An arginine stood out on the target, reaching from a helix toward acidic side chains on the binder, with a stretch of greasy surface lying beyond it. That target was the flagellar export protein FliJ from Hyphomonas, and its partner was an 84-residue minibinder built from three helices. All the structures and binding effects I describe here were predicted, and none was measured.

The target sequence: MLKADQTLSRIVALKRQKAEQSLALMQASLRQSREKLVELETELARANDIGLDFEMLKLANQNGHIRRMLHDMERVRGEIAIIEGRLEDAREALKQILMSEDELSRINVARRSA

The starting binder: NKIVKEAWKLAYEVLEGVGNVDEETFISQMERLIRFLERQIKKIKKNGDDSDSESNDEEEALQTLLAVAQIILNSVQKQAKKKK

Folding the sequences together gives this model.
Amino acid sequence: MLKADQTLSRIVALKRQKAEQSLALMQASLRQSREKLVELETELARANDIGLDFEMLKLANQNGHIRRMLHDMERVRGEIAIIEGRLEDAREALKQILMSEDELSRINVARRSA
Amino acid sequence: NKIVKEAWKLAYEVLEGVGNVDEETFISQMERLIRFLERQIKKIKKNGDDSDSESNDEEEALQTLLAVAQIILNSVQKQAKKKK
């Protein structure tokens, strides 16, 4: 294997490793955001356990608690959607790196056979 | 995403409107919200591609709203039954 081929292979491997690390960080961020959403749902379930009725709900609305709850849930869902979009882009980027690595491997095999 | 934005808008209207309606009207509005959410989730499942991340995100967002609406409605109805 030529020295230039070894250097290019190491560069592609480093690009692959960096892409995989970025993907893992985004997956961890997604998990964290999903856990936050579960926490909000659990908080709502606790309010139900204490016997939330129509009058208590009106008071919660009057105090801004309903709007805050809905806003927090909508915000977290929006964060999840953004992270999922970035994950899709990162997966596509990794796919392109793997295809480049595969193409480089075919070129190196063909050159050695010639 | 337009369907998800419409669902959040409707949820805000019903839940923040609780002070402007009587209990029976609120319960009816919540039931209509729940039926709307169930219909949209069903549509997404029929028309969605499992590999389509936007379709999965839409369904999850609607499921979140459905869970919230069901919890609140169940509690209000349960407490209303106890008073009567």

Each design made one or two swaps in the binder and was compared with the running best, which at first was the starting sequence.

## Design 1: E16S and E60H

When E16S and E60H were introduced, predicted binding weakened. In helix 1, serine kept Glu16's backbone hydrogen bond to the target's Asn61 but no longer reached Arg67. In helix 3, Glu60 had formed salt bridges with the target's Arg34 and Arg77, whereas histidine found no stable partner. The binder's Tyr12 and Asp57 also lost polar contacts. Removing acids beside arginines plausibly hurt, though I could not divide the cost between the swaps.

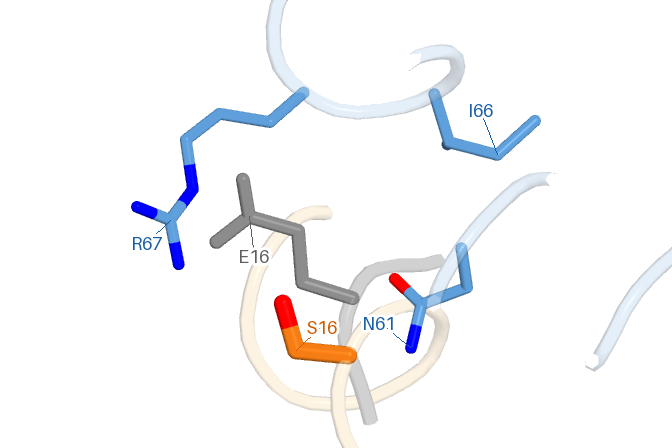
E16S near the target's Asn61, Ile66 and Arg67, with the old side chain gray, the new one orange and target residues blue. Each close-up shows one of several predicted models, with close polar atoms joined by dashes; the text counts only contacts that most of the models share.

## Design 2: Y12W and E16K

As a result of Y12W and E16K, much of the predicted affinity was lost. Tyr12, in helix 1, had rested on the target's Leu70 and His71 and hydrogen-bonded to Glu74 and the His71 backbone. The new complex could not be modelled reliably, so I had no new contacts to inspect. Tryptophan's bulk might have interfered, as might a positive lysine facing the target's Arg67.

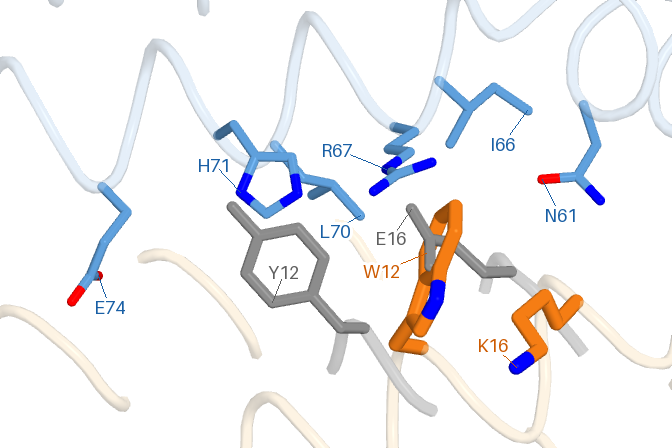
Y12W and E16K beside the target's Asn61, Arg67, Leu70, His71 and Glu74.

## Design 3: S75A

The S75A variant brought no predicted gain or loss. Ser75, in helix 3, had hydrogen-bonded to the target's Asn48 and the backbone of Leu52. Alanine simply nestled against both residues, and the binder's Asp57 lost its salt bridge to the target's Arg77. Those bonds apparently added little on balance, perhaps because polar groups must give up water to form them.

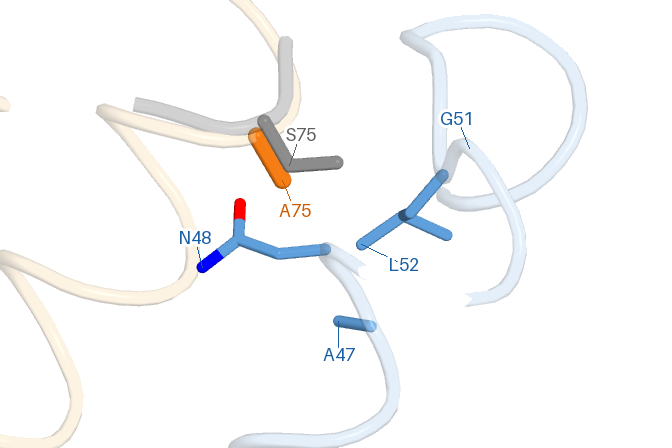
S75A beside the target's Ala47, Asn48, Gly51 and Leu52.

## Design 4: L15I and Q79V

With L15I and Q79V in the running best, modelled binding weakened. Isoleucine in helix 1 still touched the target's Leu70, and valine in helix 3 still touched Gly51 and Asp53. The binder's Ser75 traded its side-chain hydrogen bond to the target's Asn48 for a backbone one. These similar contacts did not explain the decline, although both new residues branch close to the backbone, which generally suits helices less well.

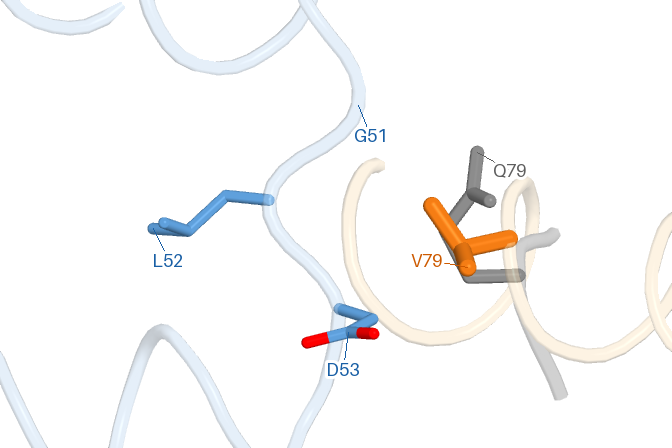
Q79V beside the target's Gly51, Leu52 and Asp53.

## Design 5: Y12F

Y12F led to a loss of predicted affinity. Phenylalanine kept the ring against the target's Leu70 and His71, but without the hydroxyl, the hydrogen bonds to Glu74 and the His71 backbone disappeared. Farther away, the binder's Asp57 let go of the target's Arg77 and Ala81. Because this swap came alone, it suggested that a ring was not enough here and that the polar tip mattered.

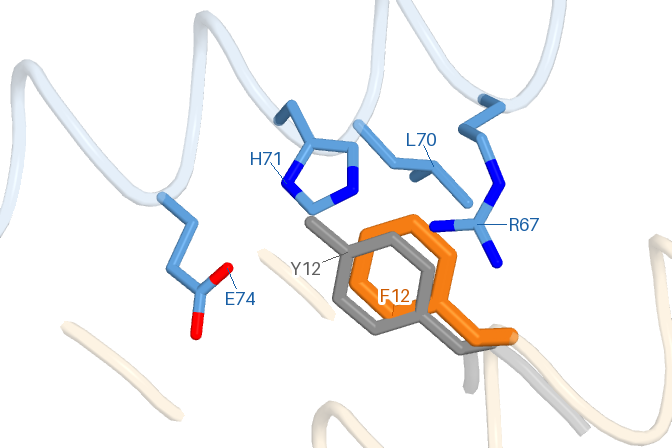
Y12F beside the target's Arg67, Leu70, His71 and Glu74.

## Design 6: Y12R

The Y12R variant was predicted to bind about as well as the running best. Arginine gave up the contacts with the target's His71, but it lay along Leu70 and replaced the hydrogen bond to Glu74 with a salt bridge. Set beside phenylalanine, this implied that the position needed some hydrophobic surface and a partner for Glu74, and could do without a ring.

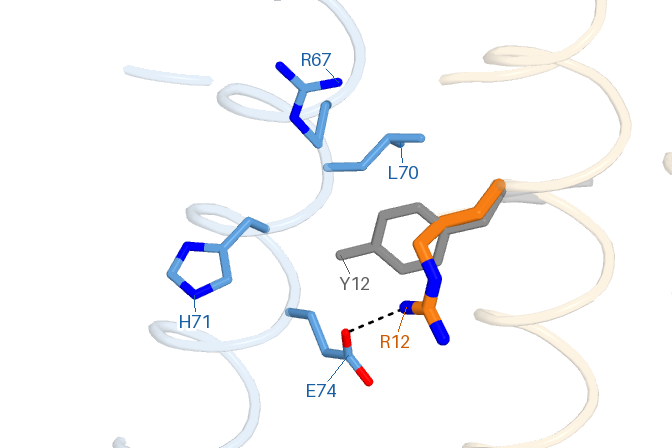
Y12R beside the target's Arg67, Leu70, His71 and Glu74.

## Design 7: V18Y and T64H

When V18Y and T64H went in, predicted binding weakened sharply. Val18, in helix 1, had been tucked among the target's Phe54, Leu57, Lys58 and Asn61, while Thr64, in helix 3, had leaned on Arg77. No trustworthy arrangement emerged for the variant. I suspected crowding, since both swaps put rings where compact side chains had fitted, but either could have been responsible.

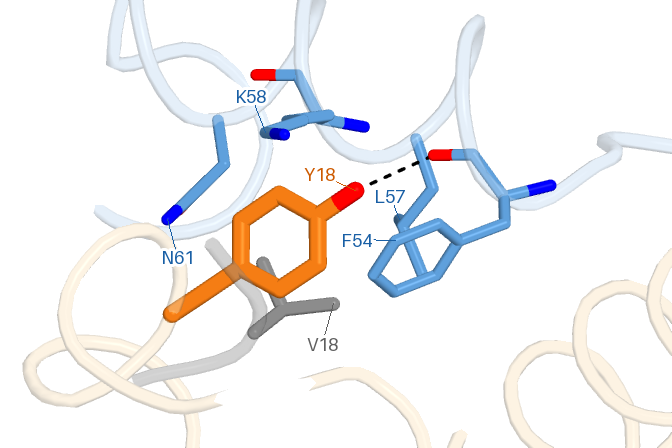
V18Y among the target's Phe54, Leu57, Lys58 and Asn61.

## Design 8: F26Y and I72S

As a result of F26Y and I72S, computed affinity fell steeply. Phe26, in helix 2, had covered the target's Phe54 and Leu57, and Ile72, in helix 3, had also met Leu57. The variant's placement was too uncertain to interpret. Both swaps brought a hydroxyl to an oily patch, and serine also removed bulk, so disrupted hydrophobic packing was a reasonable guess.

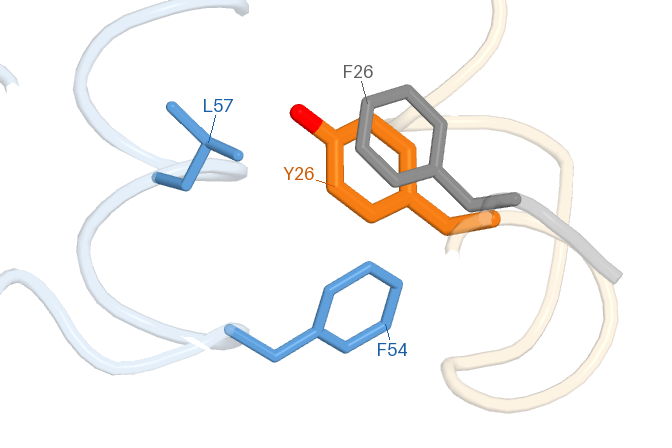
F26Y beside the target's Phe54 and Leu57.

## Design 9: Y12W and E60P

The variant with Y12W and E60P was predicted to bind far worse. Tryptophan lay against the target's Arg67 and Leu70, without tyrosine's hydrogen bonds. Proline, which tends to break helices, left only a backbone hydrogen bond to Arg77 in place of Glu60's salt bridges. The binder's Leu15 and Thr64 gained contacts, while Glu16 and Asp57 lost some. Either swap could have done the damage.

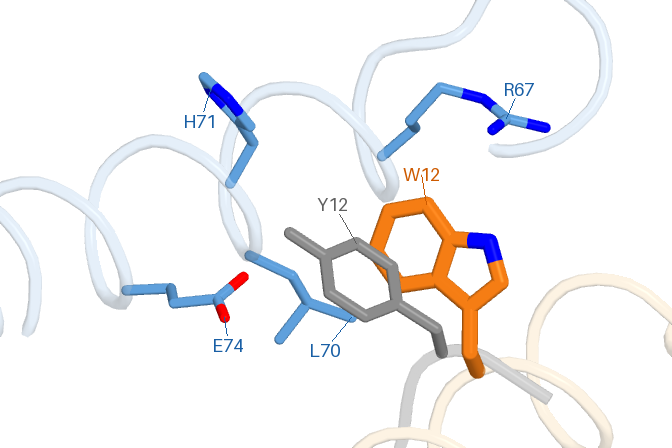
Y12W beside the target's Arg67, Leu70, His71 and Glu74.

## Design 10: G19N and A61T

When G19N and A61T were introduced, predicted binding improved, and this became the running best. Gly19, in helix 1, had only grazed the target's Lys58 and Asn61. Asparagine settled against Lys58 and hydrogen-bonded to its backbone and to Asn61. In helix 3, threonine turned Ala61's faint contact with the target's Arg77 into a hydrogen bond. Both seemed to supply polar partners without sacrificing anything, so the pair shared the credit.

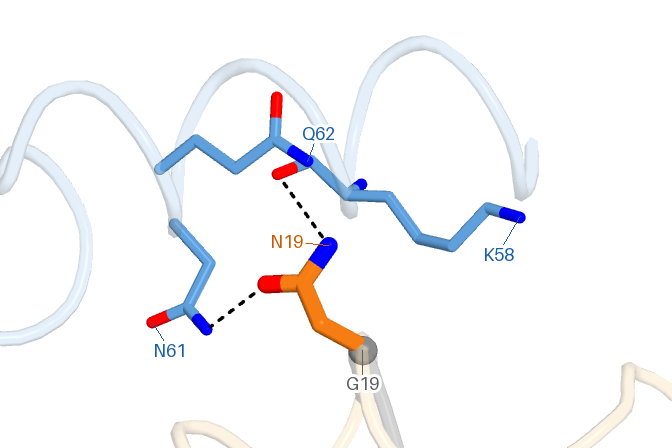
G19N beside the target's Lys58, Asn61 and Gln62.

## Design 11: D22N and I71S

With D22N and I71S, predicted affinity was lost. In the binder's first loop, asparagine skimmed the target's Phe54 just as aspartate had. In helix 3, Ile71 had pressed against the target's Leu44 and Asn48, whereas serine reached only Leu44. Thinner hydrophobic cover seemed the likelier cause, though the loop had also lost a charge.

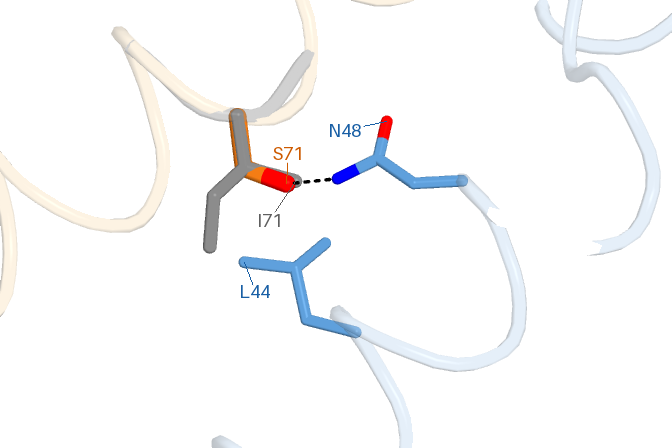
I71S beside the target's Leu44 and Asn48.

## Design 12: A67F

The A67F variant was predicted to bind better and became the running best, carrying G19N and A61T with it. Ala67, in helix 3, had made no lasting contact with the target. Phenylalanine reached across to Glu41 and Leu44. This swap stood alone, and its ring probably helped by burying unused surface on the leucine and the carbon stem of the glutamate.

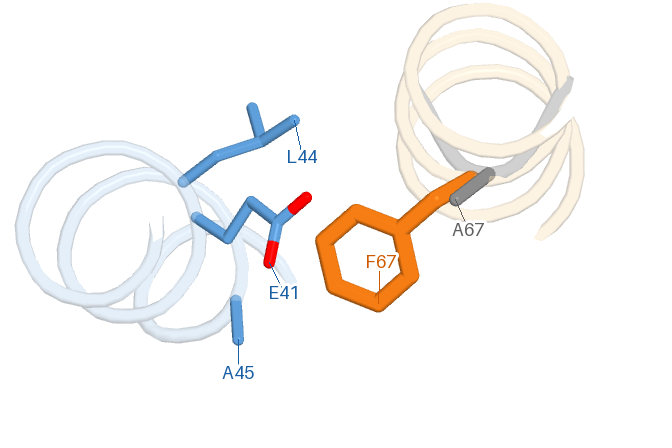
A67F beside the target's Glu41, Leu44 and Ala45.

## Design 13: S53V

When S53V was added to the running best, modelled binding was essentially unchanged, and the swap was not kept. Ser53, early in helix 3, had touched the target's Glu84, and valine extended that contact to Glu88. A greasy side chain presumably had little to gain among charged groups at the rim of the interface.

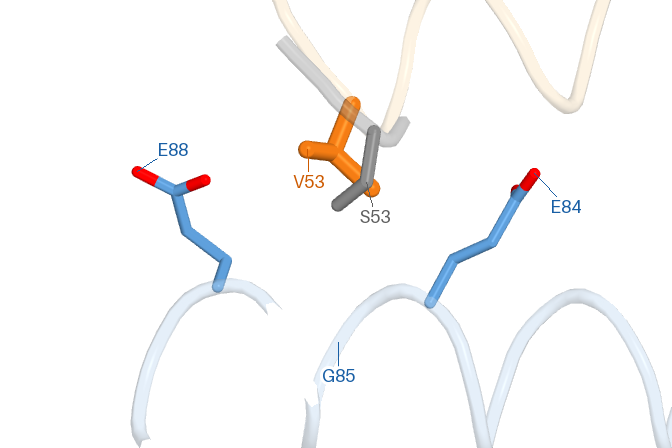
S53V beside the target's Glu84, Gly85 and Glu88.

## Design 14: N56R

As a result of N56R, predicted affinity was neither gained nor lost. Asn56, in helix 3, had no regular partner, and arginine formed a salt bridge with the target's Glu84. The charges matched, but water competes well for exposed ion pairs, which may explain the flat result. Asparagine stayed.

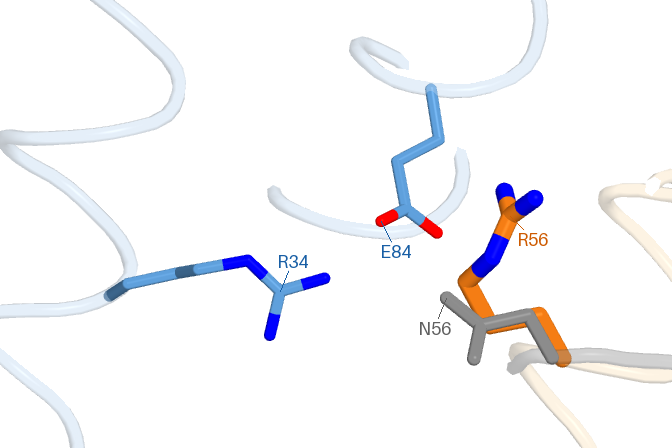
N56R near the target's Arg34 and Glu84.

## Design 15: S75A

The S75A variant, now made on the updated running best, again showed no real change in predicted binding. Serine had touched the target's Asn48 and Leu52 and hydrogen-bonded to the Leu52 backbone, while alanine kept only the packing against Leu52. Serine was retained, but its hydroxyl looked dispensable in both backgrounds.

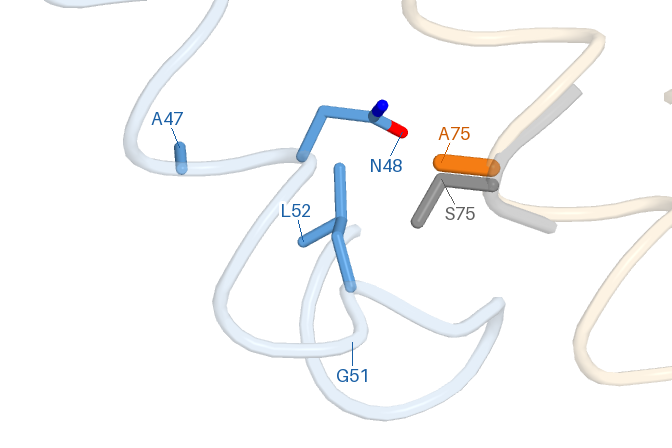
S75A beside the target's Ala47, Asn48, Gly51 and Leu52.

## Design 16: I71V

Introducing I71V left predicted binding about where it was, so isoleucine stayed. In this background Ile71 touched the target's Leu44, and valine touched both Leu44 and Asn48. A slightly smaller hydrophobic residue evidently sufficed. That fitted the idea that serine had been too small or polar here, without proving it.

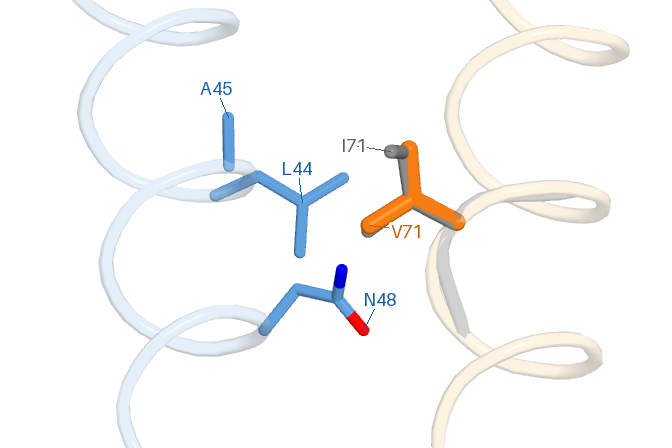
I71V beside the target's Leu44, Ala45 and Asn48.

## Design 17: T25E and D50P

From T25E and D50P came no appreciable gain or loss in predicted affinity, and neither was kept. Position 25 lay in the binder's helix 2 and position 50 in a loop. Neither engaged the target consistently before or after, which probably explained why even a new charge and a proline were tolerated.

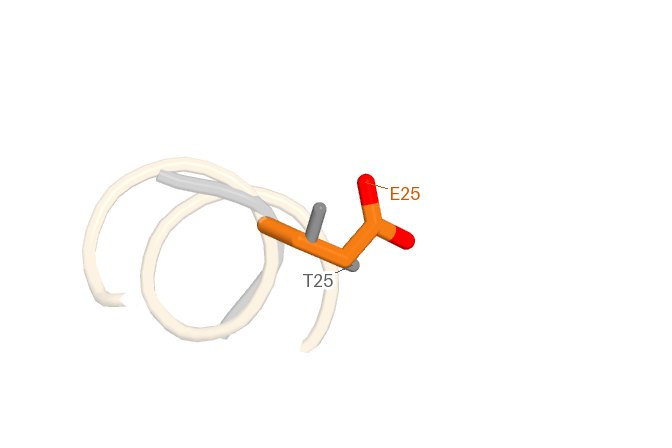
T25E, with no target residue close enough to be drawn.

## What the predictions favored

The best design overall was design 12, which carried G19N, A61T and A67F. Its interface was modelled with confidence, and it was predicted to bind better than the start.

The final binder: NKIVKEAWKLAYEVLEGVNNVDEETFISQMERLIRFLERQIKKIKKNGDDSDSESNDEEETLQTLLFVAQIILNSVQKQAKKKK

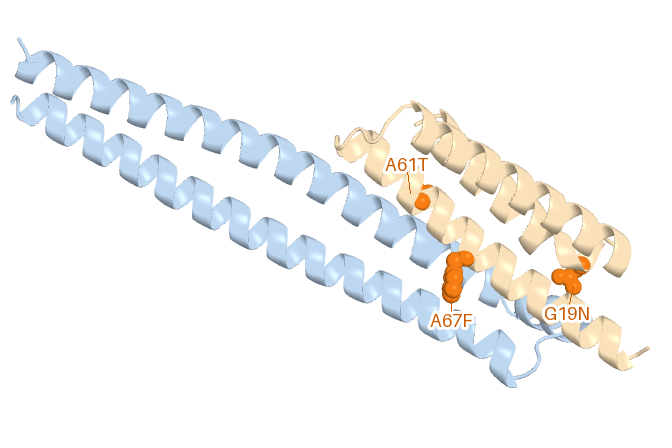
The whole final complex, with the target pale blue, the binder pale orange and side chains that differ from the start as orange spheres.

The predictions favored a hydrophobic center. The binder's Trp8 and Leu15 covered the target's Leu70, while compact Val18, with Phe26, met Phe54 and Leu57. The binder's Val68, Ile71 and Ile72 gathered around the target's Leu44, where phenylalanine at binder position 67 improved predicted binding and valine could stand in at 71.

Around that center, they favored well-placed polar partners. Binder position 12 suited tyrosine or arginine, either of which engaged the target's Glu74. The binder's Glu16 faced the target's Arg67, and Glu60 faced Arg34 and Arg77. Asn19 and Thr61, tested only together, added hydrogen bonds to the target's Lys58, Asn61 and Arg77. Binder position 75 accepted serine or alanine, and extra contacts near the target's Glu84 brought no predicted benefit.

The clearest thing to avoid was a purely nonpolar ring at binder position 12. Paired swaps also warned, less certainly, against tryptophan there, removing the acids at 16 and 60, enlarging 18 and 64, branching at 15 and 79, and putting polar groups at 26, 71 and 72.